Nanobody mutations against a nuclear transport factor 2 family protein

The surface this nanobody covers takes in one face of a helix, the neighboring strands and the loops between them, mixing exposed hydrophobic side chains with acidic residues and accessible backbone. It belongs to a nuclear transport factor 2 family protein from Actinomycetes, and the sequence shown may be just one domain.

Target: MTAVATEADARVQESVRRFVAYCETGATEGLFAPDVFADITLPHWRIHVQGAEALISAKNGMHPPGGRTRVEKVLAGPTGYTLKVEERWEDGGQQWYCREAFLVDLDDEGRVTELSVYCTGDWDEALVARHGEAVSLLRP

Starting nanobody: QVQLQESGGGLVQAGGSLRLSCAASGSISDVIKMTWYRQAPGKQREWVATMMIDGHLTYASSVEGRFTLSRDNAKNTVYLQMNSLKPEDTAVYYCNLKLIGGTYWGQGTQVTVSS

Backbone model:
């Protein structure tokens, strides 16, 4: 396998690429199965979203595209992956920040069918600054 | 499906107060987040305040301590109480509701603060 990844690895790699592209640009081609289900955990709340249209609408509303998504880690498995990211975006002149973990199941076409999201909540600029002044991260 | 109507804007002297309302044509109990934005002539739209689904409230530093968000689910209405108004608060104020399955904007209400 020195020159070609397994078929499962390629499916994961493509889905990760599409997911990151979606977060950054809003492009959705090939990313979600039409009947995708998402279980989203926020710091003090939990919601479910059923269907690709609803999920895209909810995600775009929470984190508008046009920002940057830095991949912190990908853990590939036989049926999907875990993706850890930082997101930074602009909304109304305010810079926003969050970290998220996505637990993703794929169908045979490489489309997301199940999605579990764990989100830190959205940090405004003042919180980011206070944190940076108060906390020295050992690994940035 | 959901329509929003802002009201409560107007002309007020510096130091005064206004209460903006954003009335929805349907239930607001399950909003993901609600945000007030404002836009002054020749400026980009500016974030003012957000109510998250869990009830967490965040405010732009320029309005914190002066502006307060609240809601009345029975009236399907979200409010922005604006106290100690300054001329720099002059803008059109827009209500934005993000629900599962949709994002909705109001038409805006003018707030003018004279010195």
């Amino acid at each position: 396998m020195t020159a070609v990844a397994t078929e499962a690895d390629a499916r994961v790699q493509e889905s990760v690429r599409r997911f990151v592209a979606y977060c950054e640009t809003g492009a959705t081609e090939g990313l979600f199965a039409p009947d995708v289900f998402a279980d989203i955990t926020l710091p003090h709340w939990r919601i479910h979203v059923q269907g690709a249209e609803a999920l895209i609408s909810a995600k775009n509303g929470m984190h508008p595209p046009g920002g940057r998504t830095r991949v912190e880690k990908v853990l590939a498995g036989p049926t999907g992956y875990t993706l850890k990211v930082e997101e930074r975006w602009e909304d109304g002149g305010q810079q926003w920040y969050c970290r998220e973990a996505f637990l993703v199941d794929l169908d045979d076409e490489g489309r997301v069918t199940e999605l579990s999201v764990y989100c830190t909540g959205d940090w405004d600029e003042a919180l980011v600054a206070r944190h940076g002044e108060a906390v020295s991260l050992l690994r940035p | 499906q959901v329509q929003l109507q802002e009201s409560g804007g107007g002309l007020v002297q510096a130091g005064g107060s206004l209460r903006l309302s954003c009335a929805a044509s349907g239930s607001i109990s399950d909003v993901i987040k609600m945000t007030w934005y404002r836009q002054a002539p020749g400026k980009q739209r500016e974030w003012v305040a957000t109510m998250m689904i869990d009830g967490h409230l965040t405010y732009a530093s320029s309005v914190e301590g002066r502006f307060t968000l609240s809601r009345d689910n029975a009236k399907n209405t979200v409010y922005l109480q604006m106290n100690s108004l300054k001329p720099e608060d002059t803008a059109v104020y827009y209500c934005n509701l993000k629900l599962i399955g949709g994002t909705y904007w109001g038409q805006g209400t003018q707030v003018t603060v004279s010195s």

Every structure and outcome here is computed, and no affinity has been measured. Residues are numbered sequentially along each chain, not by an antibody scheme.

At the start, the binder's CDR1 loop lies against the target's helix at Ala58 and Met62. CDR2 reaches target His44 and Trp45, while CDR3 meets target Ile47, Val49, Ser57 and Gly61. The binder's framework residues Tyr37 and Trp47 cover the target's turn at Asp91 and Gly92. Each step mutates the current lead, meaning the best design so far, and is compared with it. All mutations are in the binder.

Step 1. Problem: What does I32V+I100T, in CDR1 and CDR3, do to the starting design? Solution: Predicted binding is much weaker, and the lead stands. Binder Ile32 rests on target Ala58 and Met62, and binder Ile100 on target Ile47 and Val49, but the variant cannot be placed reliably. Both replacements are smaller and threonine is polar, so poorer hydrophobic packing is a plausible cause.

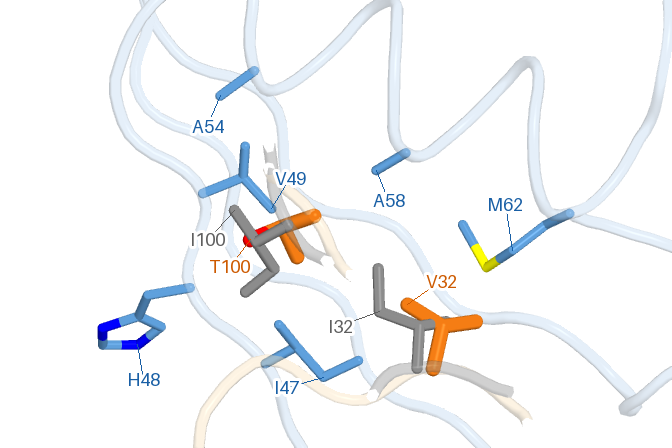
I32V+I100T near target Ile47, Val49, Ala58 and Met62, with old side chains in gray, new ones in orange and target residues in blue. Only one of the repeated predictions is pictured each time, with dashes for its possible hydrogen bonds; the discussion ignores those that don't recur across predictions.

Step 2. Problem: How does K98R+G102N, both in CDR3, fare? Solution: It underperforms in silico and is dropped. Binder Arg98 keeps lysine's packing on target Gly61 and adds hydrogen bonds to target Ser57. Asn102 only grazes that serine, losing glycine's backbone hydrogen bond, though binder Gly101 now makes one. Binder Ile32 gains target Ile47, while binder Lys33 stops packing on target Met62. The new contacts apparently fail to offset the losses.

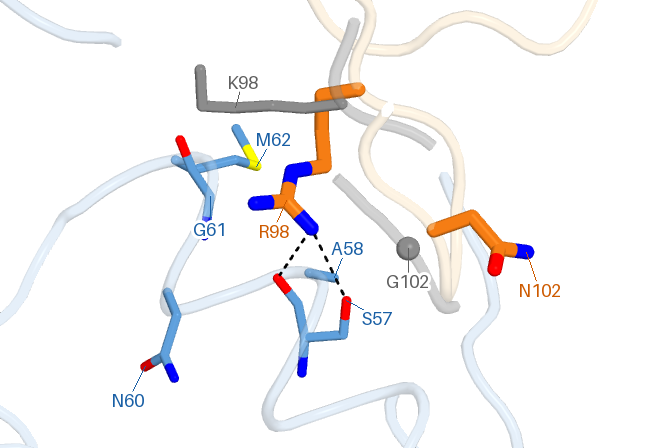
K98R+G102N beside target Ser57, Gly61 and Met62.

Step 3. Problem: What follows from G101R+G102R in CDR3? Solution: The pair is expected to reduce affinity sharply and is discarded. In the lead, binder Gly101 brushes target Ser57 and Gly102 hydrogen-bonds to it. No dependable binding position emerges with the arginines. Adjacent bulky, positive side chains may crowd the helix or restrict a turn that glycine makes easily.

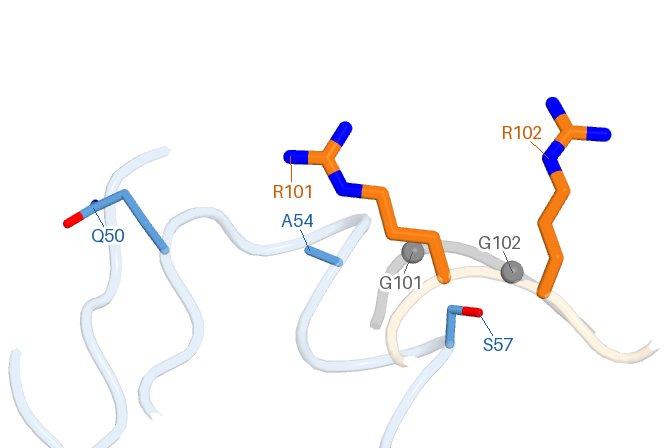
G101R+G102R near target Gln50, Ala54 and Ser57.

Step 4. Problem: Where does T58I+L99I, in CDR2 and CDR3, rank? Solution: It ranks far worse, leaving the lead unchanged. Binder Thr58 lies only loosely against target Trp96 and Asp124, as binder Leu99 does against target Ser57. The variant's placement is uncertain, and such faint contacts do not explain the fall. Isoleucine does remove a hydroxyl near the aspartate, which might contribute.

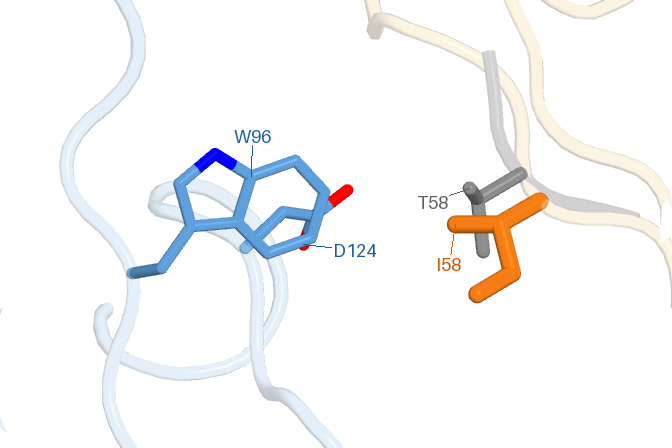
T58I next to target Trp96 and Asp124.

Step 5. Problem: What is the effect of I32R+T58S, in CDR1 and CDR2? Solution: It is predicted to diminish binding greatly and is set aside. The model finds no convincing complex. Arginine brings a charge to where binder Ile32 packs on the nonpolar target Ala58 and Met62, a likely mismatch. Serine merely removes a methyl group near target Trp96 and Asp124, and its own effect cannot be separated here.

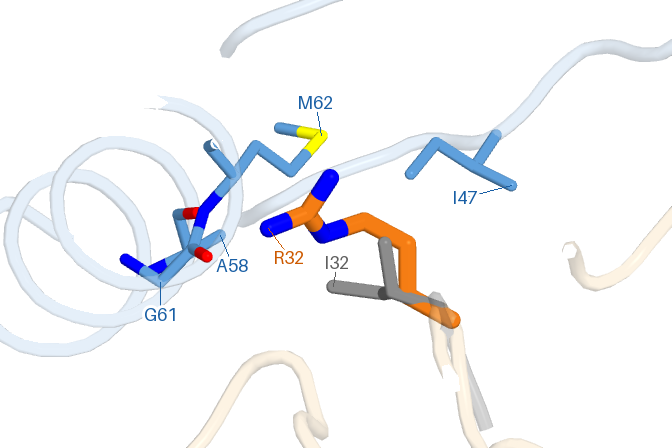
I32R, laid onto the earlier design's pose, with target Ile47, Ala58, Gly61 and Met62.

Step 6. Problem: How does the lead respond to D54S+G101F, in CDR2 and CDR3? Solution: The variant underperforms badly in silico and is not kept. Binder Asp54 packs against target His44 and Trp45, and serine offers less surface for that. Phenylalanine adds a rigid ring where binder Gly101 skims target Ser57. Either could matter, but there is no trustworthy pose to inspect.

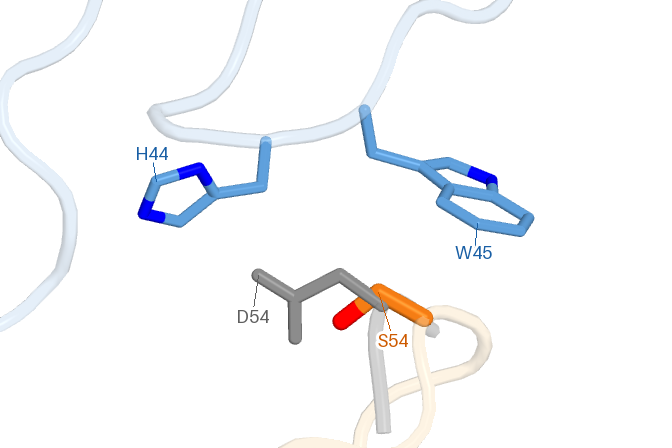
D54S, overlaid on the earlier design's pose, beside target His44 and Trp45.

Step 7. Problem: What comes of I32T+I100M, in CDR1 and CDR3? Solution: Predicted binding is far weaker, so the lead stays. The docking becomes unreliable. Threonine puts a small polar group against target Ala58 and Met62. Methionine remains hydrophobic near target Ile47 and Val49, but is more flexible than isoleucine. Together with step 1, this suggests that at least one of these sites is sensitive to side-chain shape.

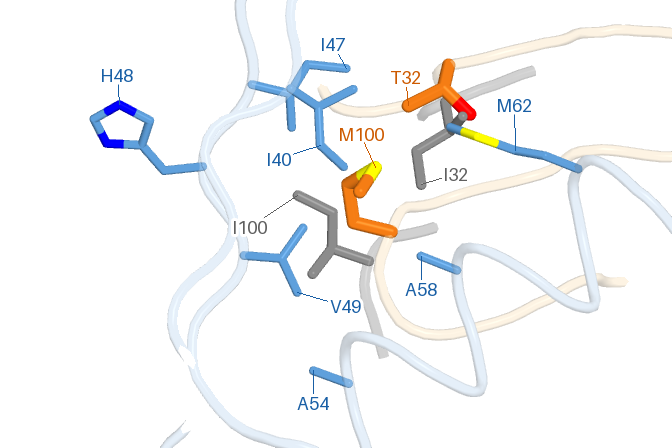
I32T+I100M among target Ile47, Val49, Ala58 and Met62.

Step 8. Problem: How does D54R+T58A, both in CDR2, compare? Solution: It ranks much worse and is abandoned. Arginine reverses the charge where binder Asp54 meets target His44 and Trp45, and alanine removes the hydroxyl of binder Thr58 near target Asp124. Either change may suit its surroundings poorly, though the variant never settles into a credible complex that could show which.

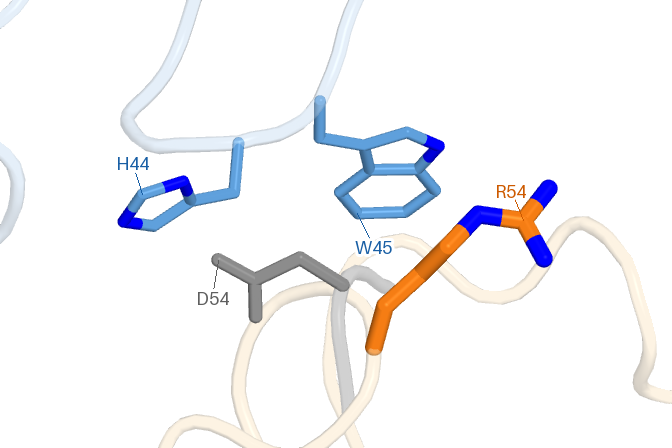
D54R near target His44 and Trp45.

Step 9. Problem: What happens with K33L+I53L, in CDR1 and CDR2? Solution: Affinity is expected to drop steeply, and neither mutation is retained. Binder Lys33 packs on target Met62 and hydrogen-bonds to its backbone, a bond that leucine's side chain cannot make. I53L moves a branch point in the binder residue lying on target Trp45. With the variant's position unresolved, the missing donor is only a suspect.

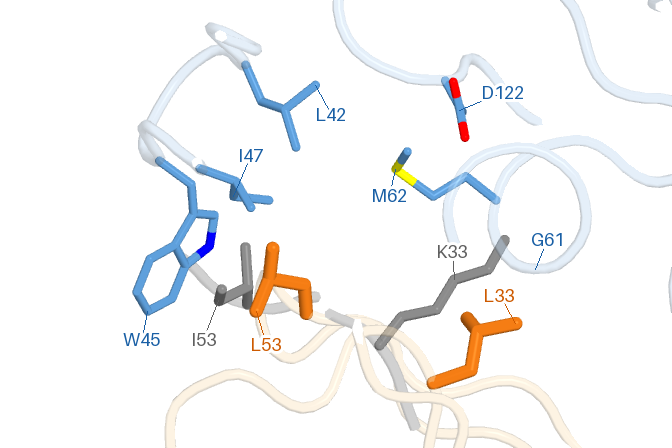
K33L+I53L with target Leu42, Trp45, Gly61 and Met62.

Step 10. Problem: What does K33R+Y59F, in CDR1 and CDR2, do? Solution: It is predicted to diminish binding substantially, and the lead holds. No well-defined complex results. Arginine keeps the charge of binder Lys33, but its broad, flat tip may fit the backbone of target Met62 less well. Phenylalanine takes the hydroxyl from binder Tyr59, which has only marginal contact with target Asp124. Even conservative swaps can be costly in combination.

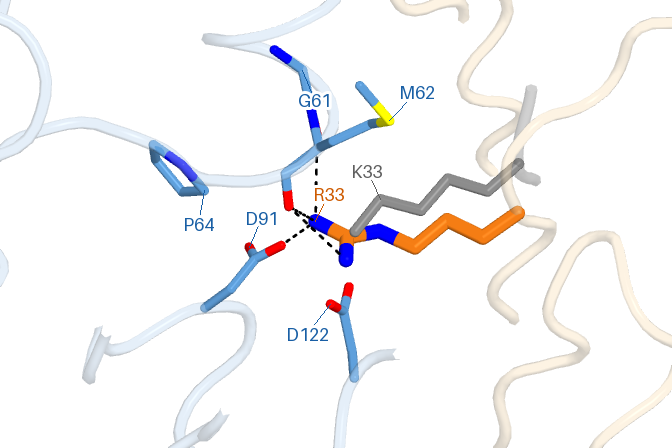
K33R near target Gly61, Met62, Asp91 and Asp122.

Step 11. Problem: Where does Y59N+G102I, in CDR2 and CDR3, land? Solution: It ranks worse and is not carried forward. Binder Asn59 grazes target Asp124 as tyrosine does. Ile102 loses the backbone hydrogen bond to target Ser57, which binder Gly101 picks up, and binder Ile32 gains target Ile47, both as in step 2. Binder Lys33 loses its hydrogen bond to target Met62. Replacing Gly102 may shift CDR3 and unsettle CDR1.

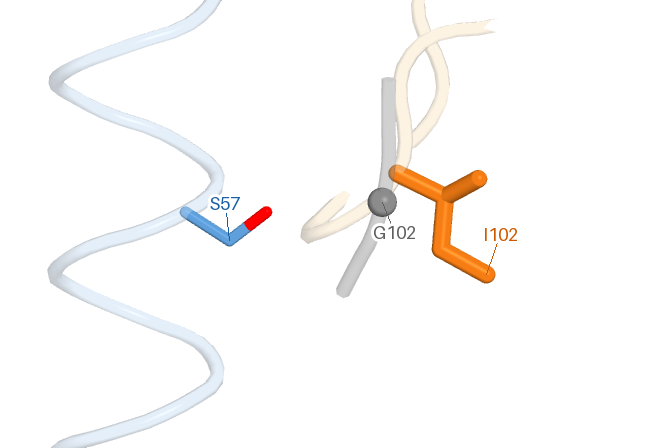
G102I beside target Ser57.

Step 12. Problem: What is the result of G102Y+T103K in CDR3? Solution: The pair underperforms by a wide margin in silico and is rejected. Tyrosine replaces the binder glycine bonded to target Ser57, and lysine replaces a threonine that hardly reaches target Gly61. The model cannot seat this variant with confidence, which fits the idea that position 102 tolerates a side chain poorly.

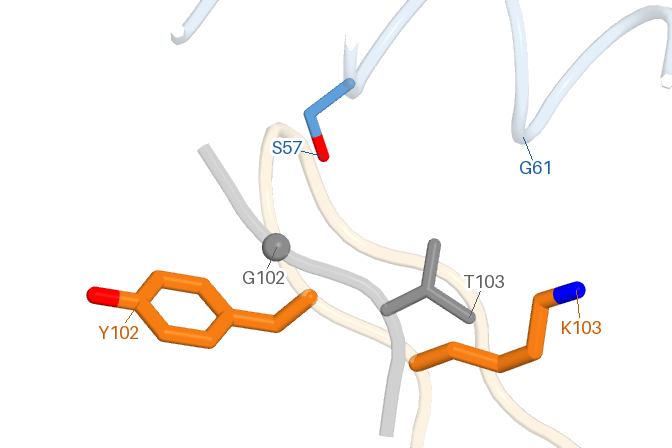
G102Y+T103K by target Ser57 and Gly61.

Step 13. Problem: How does Y59D+G102R, in CDR2 and CDR3, turn out? Solution: Predicted binding is considerably weaker, and the starting design remains the lead. Aspartate at binder position 59 could repel nearby target Asp124, while arginine again displaces the glycine bonded to target Ser57. Both explanations are tentative, since the binding orientation is undetermined.

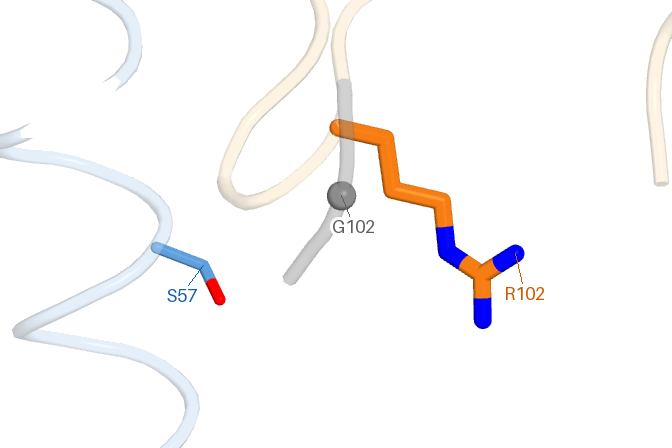
G102R next to target Ser57.

Step 14. Problem: What does V31I+T58S, in CDR1 and CDR2, bring? Solution: It outperforms the lead by a wide margin in silico and replaces it. Where threonine is only loosely in touch, binder Ser58 packs on target Trp96 and Asp124 and hydrogen-bonds to the aspartate. Binder Met52 also gains target Trp96, while binder Asp54 leaves target His44. Shedding a methyl group may let CDR2 sit closer. Binder position 31 has no lasting target contact before or after, but could act indirectly, so the credit stays with the pair. Since T58S also appears in step 5, I32R now looks the likelier cause of that decline.

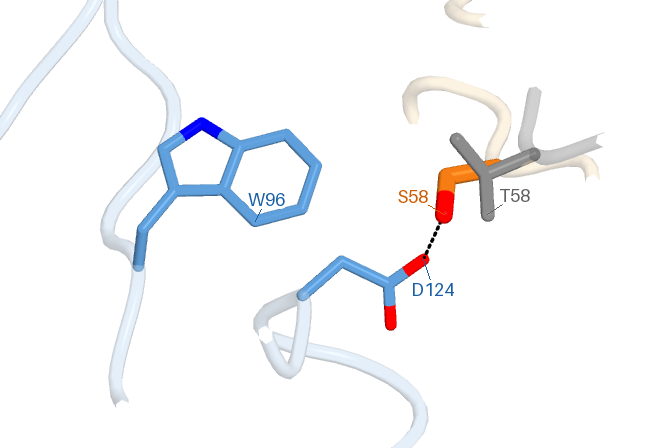
T58S with target Trp96 and Asp124.

Step 15. Problem: What happens when I32L+D54Y, in CDR1 and CDR2, is added? Solution: It is expected to enhance affinity, and the variant becomes the current lead. Binder Leu32 keeps the packing on target Ala58 and Met62, preserving isoleucine's size and hydrophobicity as valine, threonine and arginine do not. Binder Asp54 packs only on target Trp45, whereas Tyr54 also covers target Leu42, Pro43 and Gly121 and hydrogen-bonds to the backbone of target Asp122. Binder Ile100 gains target Ala54. A broad ring with a polar tip seems to suit this site better than serine or arginine, though neither mutation is tested alone.

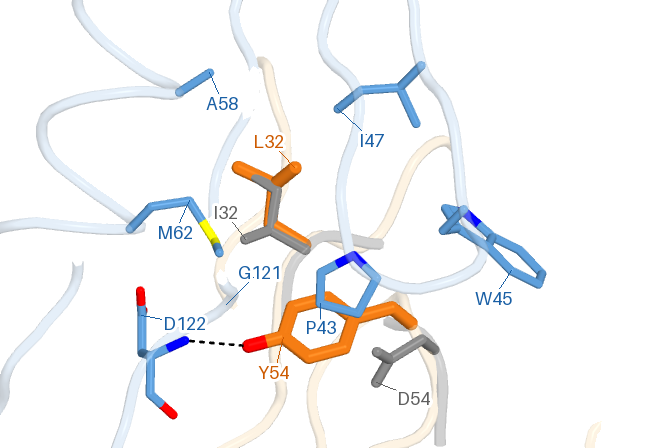
I32L+D54Y among target Pro43, Trp45, Ala58, Met62, Gly121 and Asp122.

Step 16. Problem: How does K33L+I100Y, in CDR1 and CDR3, affect this lead? Solution: It ranks far worse, so the step 15 design stays. In that design, binder Lys33 hydrogen-bonds to the backbones of target Gly61 and Met62. Binder Ile100 packs on target Val49 and Ala54, with its backbone bonded to target Ser57. The variant has no secure placement. Leucine forfeits the lysine's bonds, and tyrosine may be too bulky between strand and helix.

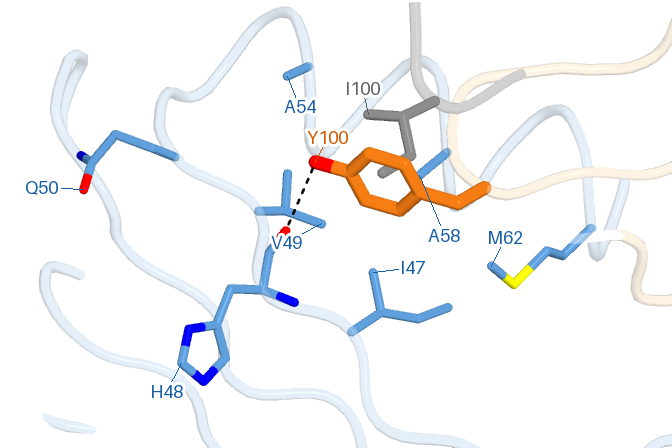
I100Y amid target Ile47, Val49, Ala54 and Ala58.

Step 17. Problem: What is the outcome of M52F+G101L, in CDR2 and CDR3? Solution: The pair is predicted to boost binding and is carried forward. Binder Phe52 keeps methionine's contacts with target Trp96 and Asp122 and adds target Met62. Binder Leu101 packs on target Glu53, where glycine only brushes target Ser57. Binder Ser58 stops packing on target Asp124 but keeps its hydrogen bond. The added hydrophobic surface probably helps. Position 101 evidently has room for a side chain, so the declines with arginine and phenylalanine may reflect their particular chemistry or their partner mutations.

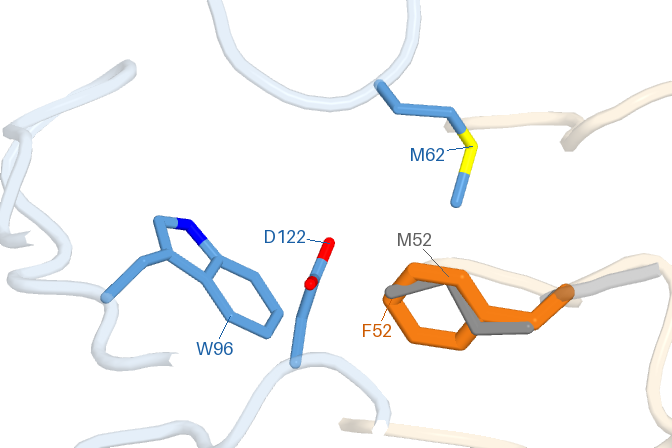
M52F beside target Met62, Trp96 and Asp122.

The best design overall is that of step 17, carrying V31I+I32L+M52F+D54Y+T58S+G101L. It ranks far better than the start, and its interface is modelled with confidence.

Final nanobody: QVQLQESGGGLVQAGGSLRLSCAASGSISDILKMTWYRQAPGKQREWVATMFIYGHLSYASSVEGRFTLSRDNAKNTVYLQMNSLKPEDTAVYYCNLKLILGTYWGQGTQVTVSS

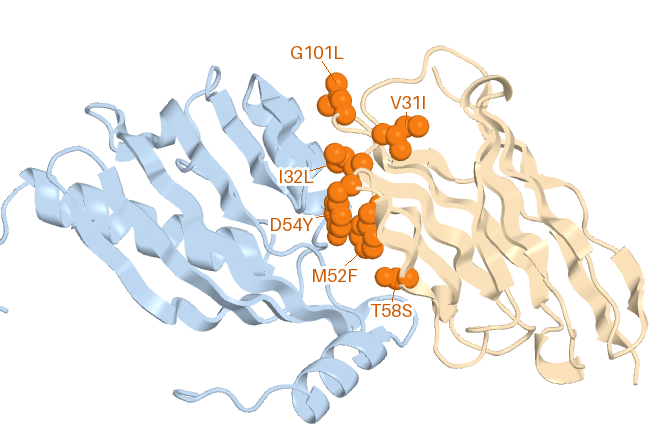
The whole final complex, with the target in pale blue, the binder in pale orange and side chains that differ from the start as orange spheres.

What does this target want from a binder? Along its helix, the predictions favor leucine or isoleucine at binder position 32 against target Ala58 and Met62, and lysine at 33 to bond with the backbone of target Gly61 and Met62. In the binder's CDR3, they favor Lys98 on target Gly61, Ile100 against target Val49 and Ala54, Leu101 on target Glu53, and Gly102 bonded to target Ser57.

In CDR2, the predictions favor aromatic rings and a small hydroxyl: binder Phe52 between target Met62 and Trp96, Tyr54 across target Leu42, Pro43 and Trp45, and Ser58 bonded to target Asp124. Binder Ile53 also rests on target Trp45. The framework, never mutated here, completes the modelled interface. Binder Tyr37 hydrogen-bonds to target Asp91, binder Arg45 forms a salt bridge with it, and binder Trp47 lies on target Gly92, Gln94 and Trp96.

The predictions argue against smaller, polar or charged residues at binder position 32, and against replacing Lys33, Tyr59, Ile100 or Gly102. Every variant that introduces an arginine also ranks worse. Because all mutations come in pairs, these preferences for single positions remain inferences.